Side-chain replacements in a nanobody against a molybdopterin synthase sulfur carrier subunit

A leucine at the end of a helix, with an exposed strand edge running nearby, marked the site studied here. The target was the molybdopterin synthase sulfur carrier subunit from Agaricomycetes, possibly a single domain of it, and the binder was a nanobody (VHH). All structures and changes in binding described here were computed, and none was measured at the bench.

Target sequence: MSNFKPSITVLYFAAASTTVGLTSEVVTIPQSGLPLASLGDLLISLHPNTQLKKVLECSQWSVDAEMVDDPEKLVLRGDEEVAVICPVSGG

Starting nanobody: QVQLVESGGALVQPGGSLRLSCAASGFTVSDYVMRWYRQAPGKEREWVAGMHSDGDITSYEDSVKGRFTISRDDARNTVYLQMNSLKPEDTAVYYCNVDIDGSYWGQGTQVTVSS

This is the structural model for those sequences.
């Protein structure tokens, strides 16, 4: 029987990409799903000694290129592209 | 004393497989996020994979996804990196890492993929 675990792709842009040092990563998630509201803390724990927490506090999520109004209401099931959309500062 | 000791690095042909081990002492691997990094000659050390303390959540740099798998054996207090379909660009020294009251690294183990 398969040891398949669903996964998502996390995309980083601008300040998020700079502080994490990645443009993307692939995260395996439980077969029962992962609430989007829980993803931020998981990413922070995977990339310590970065400013990712501060970046996420002022960022929004996009899932499959659609902005998410309420992360509490969305559960990731696998194969989603989740983007960290941070505001551009310095302007 | 927190200590990490990597082993399992070898010379292998492209398409081959290796399993790296990171034996930990001074802490319990399941209490912390465990990570693998690698450093190729003349390059900066780069993050490769991580495993959350829960063990159900793992993450991979995009170029190794589907080829590398991080796992752990809590009874042996050891973290593994299973590397399949190895490519010449995977050639590097591989390091195990944990952050507790500071950042701790092993000595590294050399992986060389060459035809």
């Amino acid at each position: 029987m398969s040891n398949f675990k669903p996964s998502i792709t996390v995309l980083y842009f601008a300040a998020a990409s700079t502080t994490v040092g990645l443009t993307s990563e692939v995260v395996t998630i439980p077969q029962s799903g992962l609430p989007l509201a829980s993803l931020g803390d998981l990413l922070i724990s995977l990339h310590p000694n970065t400013q990712l927490k501060k970046v996420l506090e002022c960022s929004q999520w996009s899932v499959d290129a659609e902005m998410v109004d309420d992360p509490e209401k969305l559960v990731l099931r696998g194969d989603e592209e989740v983007a960290v959309i941070c505001p551009v500062s310095g302007g | 004393q927190v200590q990490l000791v990597e082993s399992g690095g070898a010379l292998v042909q492209p398409g081959g497989s290796l399993r790296l081990s990171c034996a930990a002492s001074g802490f319990t691997v399941s209490d912390y996020v465990m990570r693998w990094y690698r450093q190729a000659p003349g390059k900066e050390r780069e993050w490769v994979a991580g495993m959350h303390s829960d063990g159900d959540i793992t993450s991979y740099e995009d170029s190794v996804k589907g080829r590398f798998t991080i796992s752990r054996d809590d009874a042996r207090n050891t973290v593994y990196l299973q590397m399949n379909s190895l490519k010449p660009e995977d050639t590097a020294v591989y390091y195990c890492n944990v952050d507790i009251d500071g950042s701790y690294w092993g000595q590294g183990t050399q992986v060389t993929v060459s035809s």

Residues were numbered sequentially along each chain, not by an antibody scheme. In the starting model, nanobody T58, S59 and Y60 hydrogen-bonded along the target strand from E25 to T28, and nanobody K65 rested on target V26. The nanobody's I57 and H52 met target L42, with I57 also reaching P30. Its V33 lay against target S45 and the helix-ending L46, its R35 and D99 against target P48, and its W47 against target L22 and H47. Each round modified the incumbent, the best design up to that point, and was compared with it.

Round 1 tested V33I in CDR1, which came out far behind in the prediction. The valine had rested against target S45 and L46, and the isoleucine variant could not be placed on the target with confidence. Isoleucine adds only one carbon, which suggested that there was little spare room against the helix.

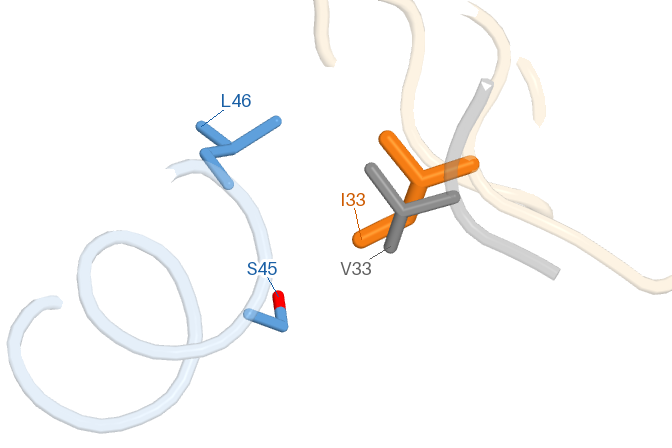
V33I beside target S45 and L46, with the old side chain in gray, the new one in orange and target residues in blue. These views use one predicted model apiece and draw its polar contacts as dashes; a bond that most other predictions lack is treated as absent in the text.

Round 2 introduced S59D in CDR2, and the predicted effect was strongly negative. The serine had hydrogen-bonded to target E25 and the backbone of V26 while lying against V27. No reliable complex emerged with aspartate, which probably suffered from having no hydroxyl to donate a hydrogen bond and from bringing a negative charge close to E25.

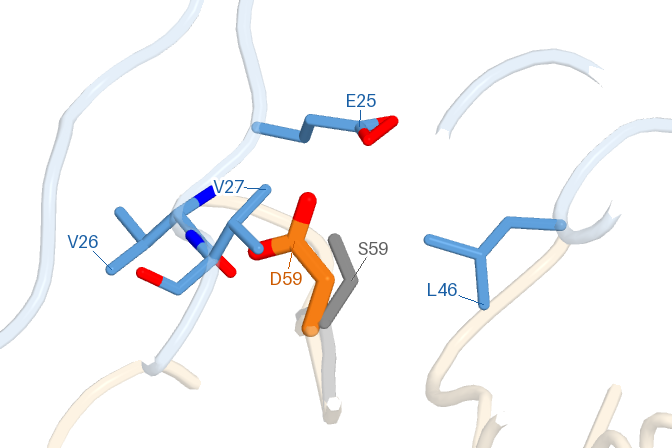
S59D, superimposed on the earlier design's pose, with target E25, V26, V27 and L46.

In round 3, the CDR2 replacement I57Q was predicted to bind much more weakly. The isoleucine had bridged target P30 and L42, both nonpolar, whereas the variant's position was uncertain. A polar amide would be expected to shed water on this patch and receive little in return.

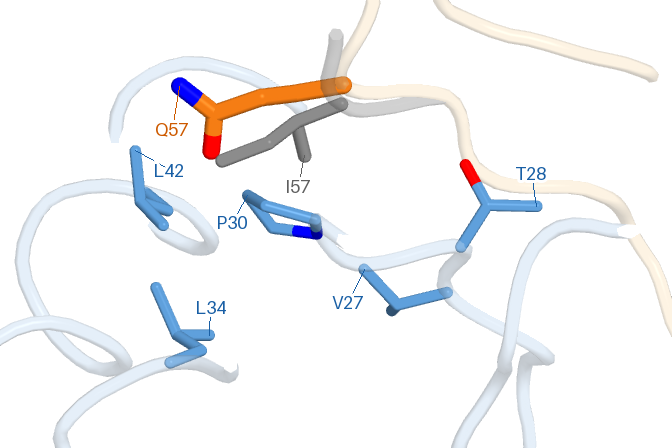
I57Q, overlaid on the earlier pose, near target V27, P30, L34 and L42.

Round 4 made R35Q in CDR1, giving what was expected to be a far weaker binder. The arginine had lain against target P48, in the loop after the helix, and no dependable pose was found without it. The shorter, neutral glutamine may have been unable to cover the proline or to interact as well with the carbonyl groups exposed at the helix end.

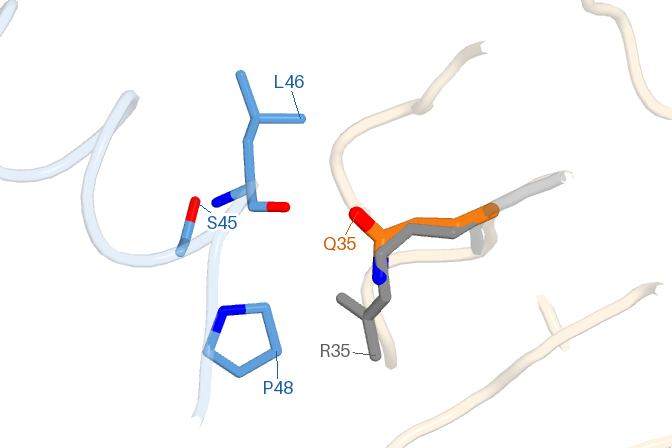
R35Q, overlaid on the earlier pose, with target S45, L46 and P48.

Round 5 combined V33Y with I57W, and the pair fell well behind in the prediction. Large aromatic rings replaced the compact side chains that had touched target S45 and L46 (from position 33) and P30 and L42 (from position 57). The complex could no longer be modelled with confidence. Crowding was plausible at either position, but their effects could not be separated.

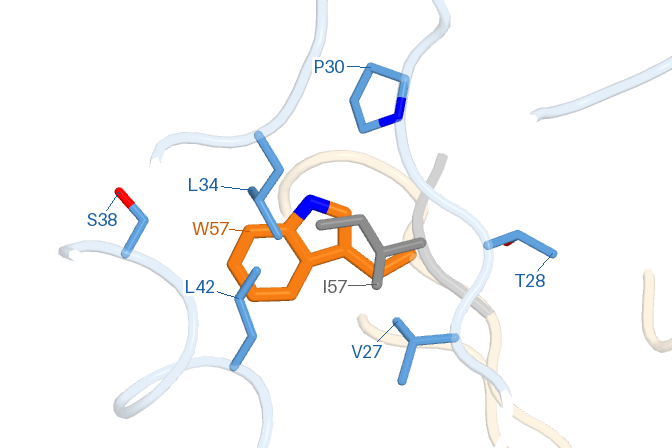
I57W, overlaid on the earlier pose, among target V27, P30, L34 and L42.

Round 6 tested G50F in CDR2, with a large negative predicted effect. The glycine had only grazed target L46, and the phenylalanine variant had no well-defined placement. The slight original contact probably did not signal a cavity waiting to be filled, since the absence of a side chain may have been what let L46 approach.

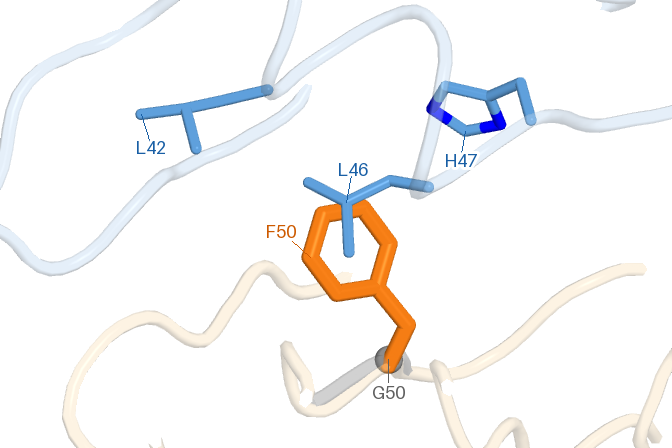
G50F, overlaid on the earlier pose, facing target L42, L46 and H47.

Round 7 introduced I100V in CDR3, which came out ahead in the prediction and became the incumbent. Neither isoleucine nor valine touched the target consistently. Elsewhere, nanobody W47 gained a hydrogen bond to the backbone of target L46. Removing one carbon may have let the nanobody settle a little differently, although any such link was indirect.

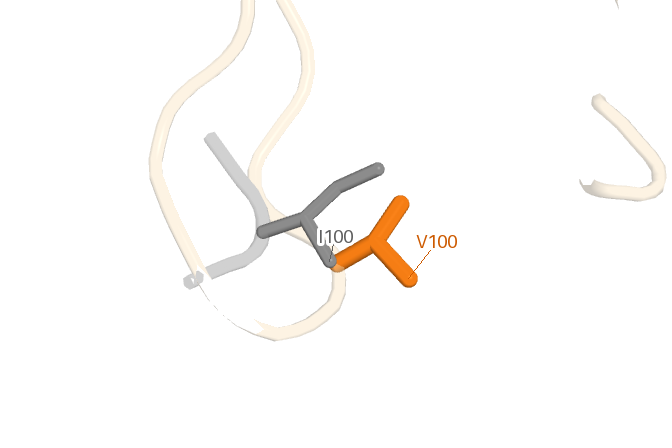
I100V, with no target residue near enough to be drawn.

In round 8, I57V was expected to be a weaker binder than the new incumbent. The valine kept the contact with target L42 but no longer reached P30, and a backbone hydrogen bond that the incumbent made between nanobody D56 and target T28 also disappeared. Valine retained the branching and nonpolar character of isoleucine, so it was probably just too short to span the patch.

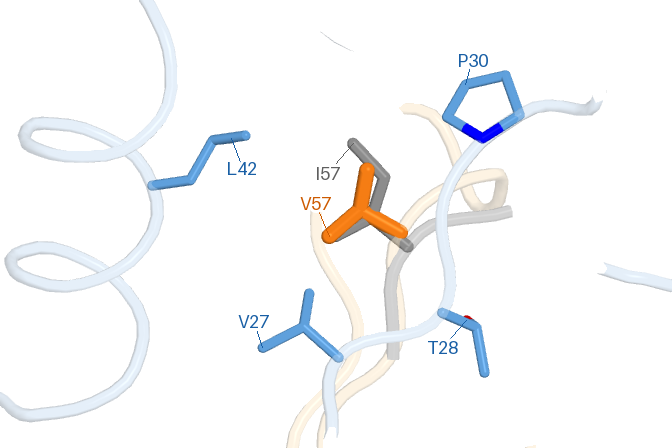
I57V with target V27, T28, P30 and L42.

Round 9 paired H52N with S53K in CDR2, and the variant was predicted to bind more tightly. Both replacements were carried forward alongside I100V. The histidine had packed against target L42, which the asparagine merely brushed, and position 53 made no lasting contact before or after. These contacts did not account for the gain, and neither replacement could be credited alone. The hydrogen bond from nanobody D56 to target T28 was lost here too, which suggested that the missing P30 contact had been the more important change in round 8.

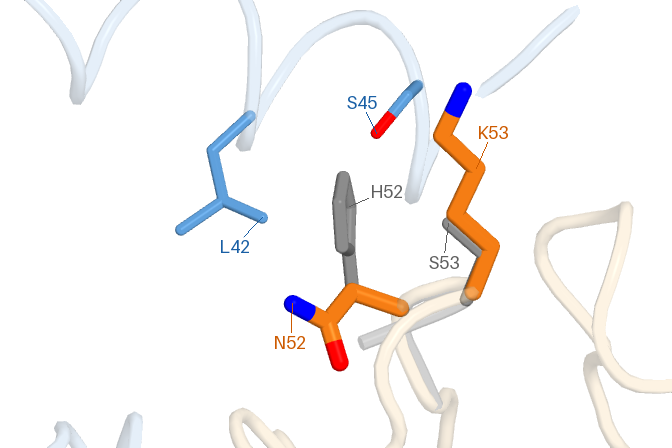
H52N and S53K near target L42 and S45.

Round 10 tested I57F, and the predicted effect was markedly negative. The isoleucine's fit against target P30 and L42 gave way to an uncertain pose. Phenylalanine is also hydrophobic, so the likely difficulty was fitting a broad, rigid ring where a branched aliphatic chain had been.

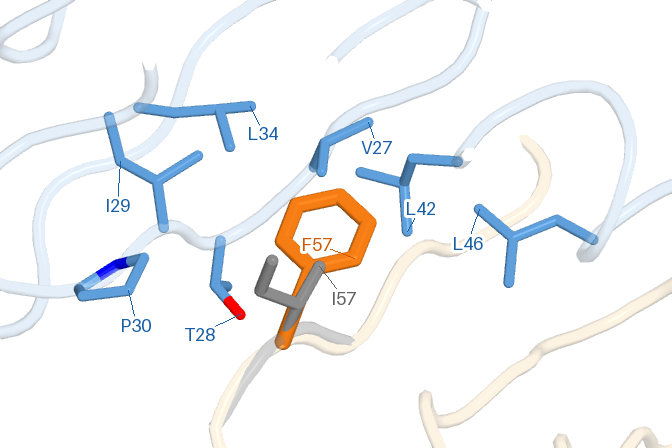
I57F, overlaid on the earlier pose, surrounded by target V27, I29, P30, L34, L42 and L46.

Round 11 made S59T, which was predicted to bind far more weakly. The threonine kept the hydrogen bond to target E25 and the contact with V27, and it newly touched L46, but the hydrogen bond to the V26 backbone was gone. Its extra methyl group may have pushed the hydroxyl out of position. Together with S59D, this pointed to a need for a small hydroxyl side chain, for which added nonpolar contact was no substitute.

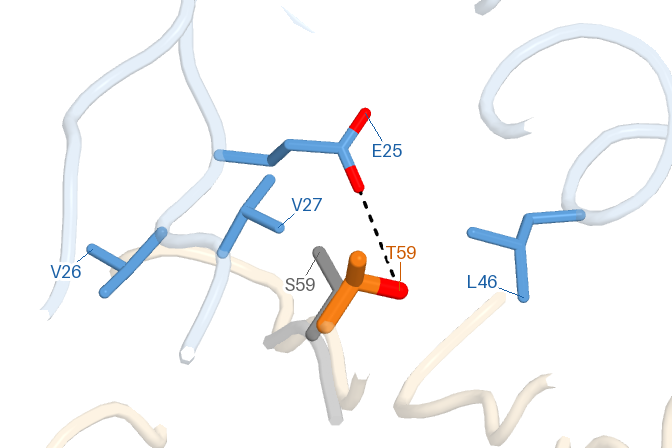
S59T with target E25, V26, V27 and L46.

In round 12, G50I and G55S were introduced together in CDR2 and came out far behind in the prediction. The glycines had made only marginal contact, position 50 with target L46 and position 55 with target K5, and the variant gave no trustworthy pose. Bulk at position 50 would be consistent with round 6, but serine at 55 might also have strained the loop, as glycine permits backbone angles that other residues resist.

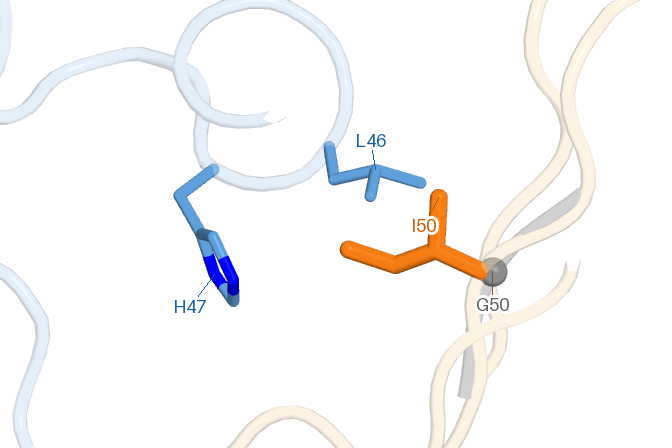
G50I, overlaid on the earlier pose, next to target L46 and H47.

Round 13 returned to G50F, now on the incumbent carrying I100V, H52N and S53K, and the variant was expected to be a much weaker binder. As before, the glycine's light touch on target L46 was exchanged for an unresolved placement. The smaller residue at nearby nanobody position 52 had apparently not made room for the ring.

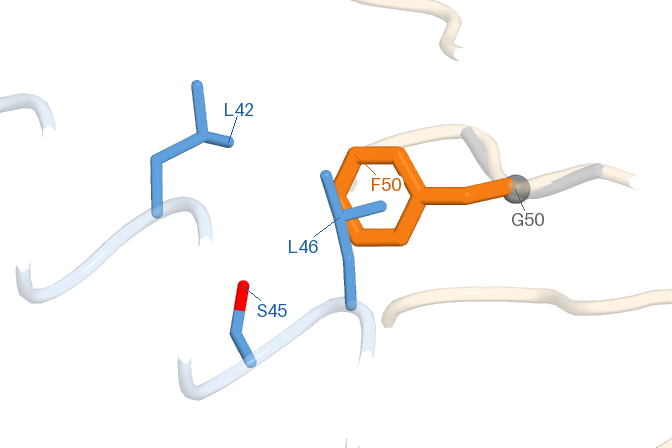
G50F, overlaid on the earlier pose, with target L42, S45 and L46.

Round 14 tested D54E in CDR2. The predicted effect was positive, and the replacement joined the incumbent. It preserved the negative charge and lengthened the side chain by one methylene, but neither residue made steady contact with the target. The interface contacts therefore offered no explanation, and an effect on the loop's own shape remained only a possibility.

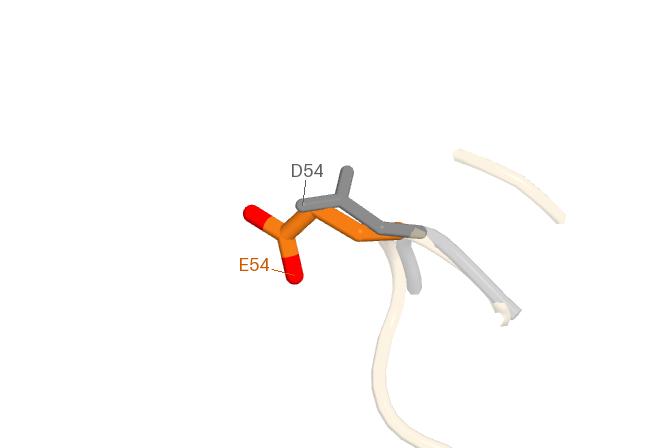
D54E, with no target residue within drawing distance.

Round 15 introduced I57Y, which was predicted to bind much more weakly. With the isoleucine removed from target P30 and L42, the nanobody again lacked a convincing position. Tyrosine combined a ring like that of I57F with a polar group, as in I57Q, and either feature could have been a poor match for this patch.

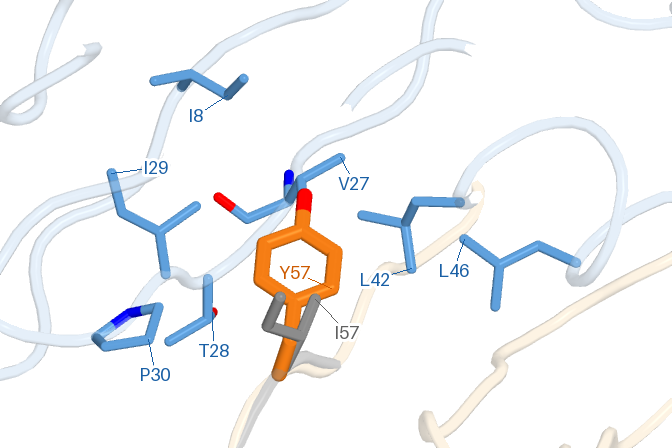
I57Y, overlaid on the earlier pose, among target I8, V27, I29, P30, L42 and L46.

Round 16 combined I57L with T58I, and the predicted effect was large and negative. In the incumbent, I57 covered target P30 and L42 while T58 paired backbone to backbone with target T28. The variant was not confidently placed. Leucine branches at a different carbon from isoleucine and may have fitted less well. Isoleucine at 58 could in principle keep the backbone bond but removed a hydroxyl beside the strand. The result could not be assigned to either replacement.

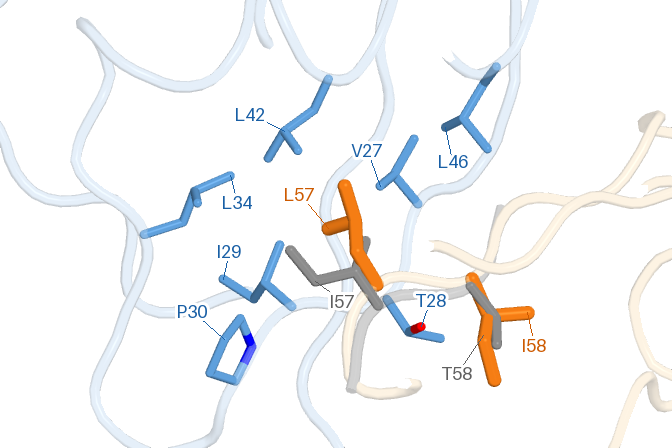
I57L and T58I with target V27, T28, P30, L42 and L46.

In round 17, D56G in CDR2 was paired with D99Q in CDR3, and the variant came out a long way behind in the prediction. Nanobody D56 had rested on target P30 and D99 on target P48, and no reliable arrangement was obtained once both were changed. Glycine may have uncovered P30 and loosened the loop, while glutamine removed a charge that may have helped to orient nanobody R35. Neither possibility was tested separately.

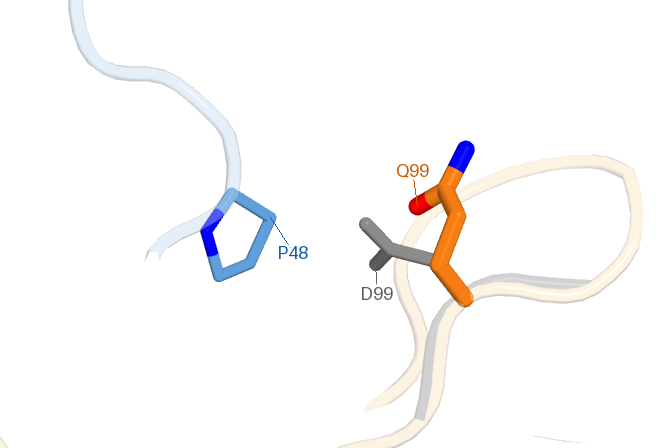
D99Q, overlaid on the earlier pose, beside target P48.

Round 18 applied S59D to the current incumbent, giving what was expected to be a far weaker binder. The serine still hydrogen-bonded to target E25 and the V26 backbone and touched V27, and the aspartate variant again had no secure pose. The accumulated replacements had evidently not made a carboxylate acceptable next to E25.

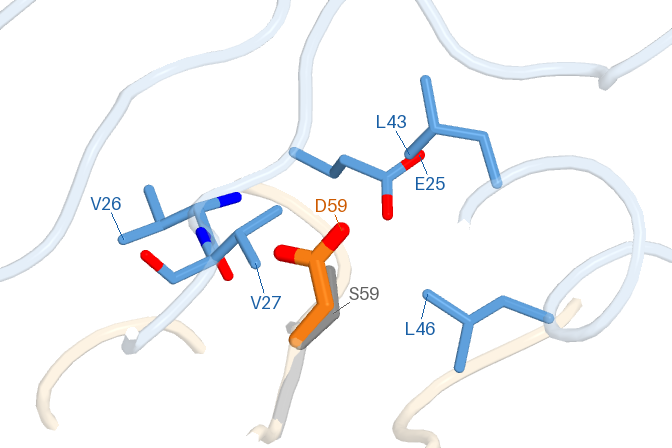
S59D, overlaid on the earlier pose, with target E25, V26, V27, L43 and L46.

The best design overall was the incumbent from round 14, carrying H52N, S53K, D54E and I100V. It was predicted to bind much more tightly than the starting nanobody, and its interface was modelled with confidence. None of the four new side chains made a substantial target contact. The main starting contacts largely remained, and nanobody R35 now hydrogen-bonded to the backbone of target S45 and L46, as W47 did to that of L46.

Final nanobody: QVQLVESGGALVQPGGSLRLSCAASGFTVSDYVMRWYRQAPGKEREWVAGMNKEGDITSYEDSVKGRFTISRDDARNTVYLQMNSLKPEDTAVYYCNVDVDGSYWGQGTQVTVSS

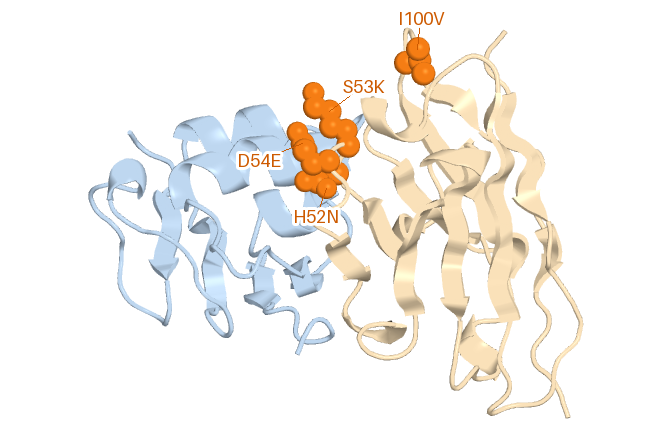
The whole final complex, with the target in pale blue, the nanobody in pale orange and side chains that differ from the start as orange spheres.

Overall, the predictions favored a binder that paired with the target strand and fitted closely against the neighboring helix. Along the strand, the backbones of nanobody T58 and Y60 bonded to target T28 and V26, and position 59 was best served by serine, which reached both E25 and the V26 backbone. Target P30 and L42 called for isoleucine at nanobody position 57, where shorter, polar and aromatic alternatives all fared worse. Against target S45 and L46, the predictions preferred a compact valine at 33 and glycine at 50, with arginine at 35 to cover P48 and bond to the helix end. Nanobody W47 and K65 also supported the interface but were never varied, and D56 and D99 were changed only together. The predictions argued against added bulk facing the helix, an acidic side chain beside target E25, and even conservative replacements at nanobody positions 33, 57 and 59. They favored keeping this core intact and making changes at its margins, in CDR2 positions 52 to 54 and CDR3 position 100.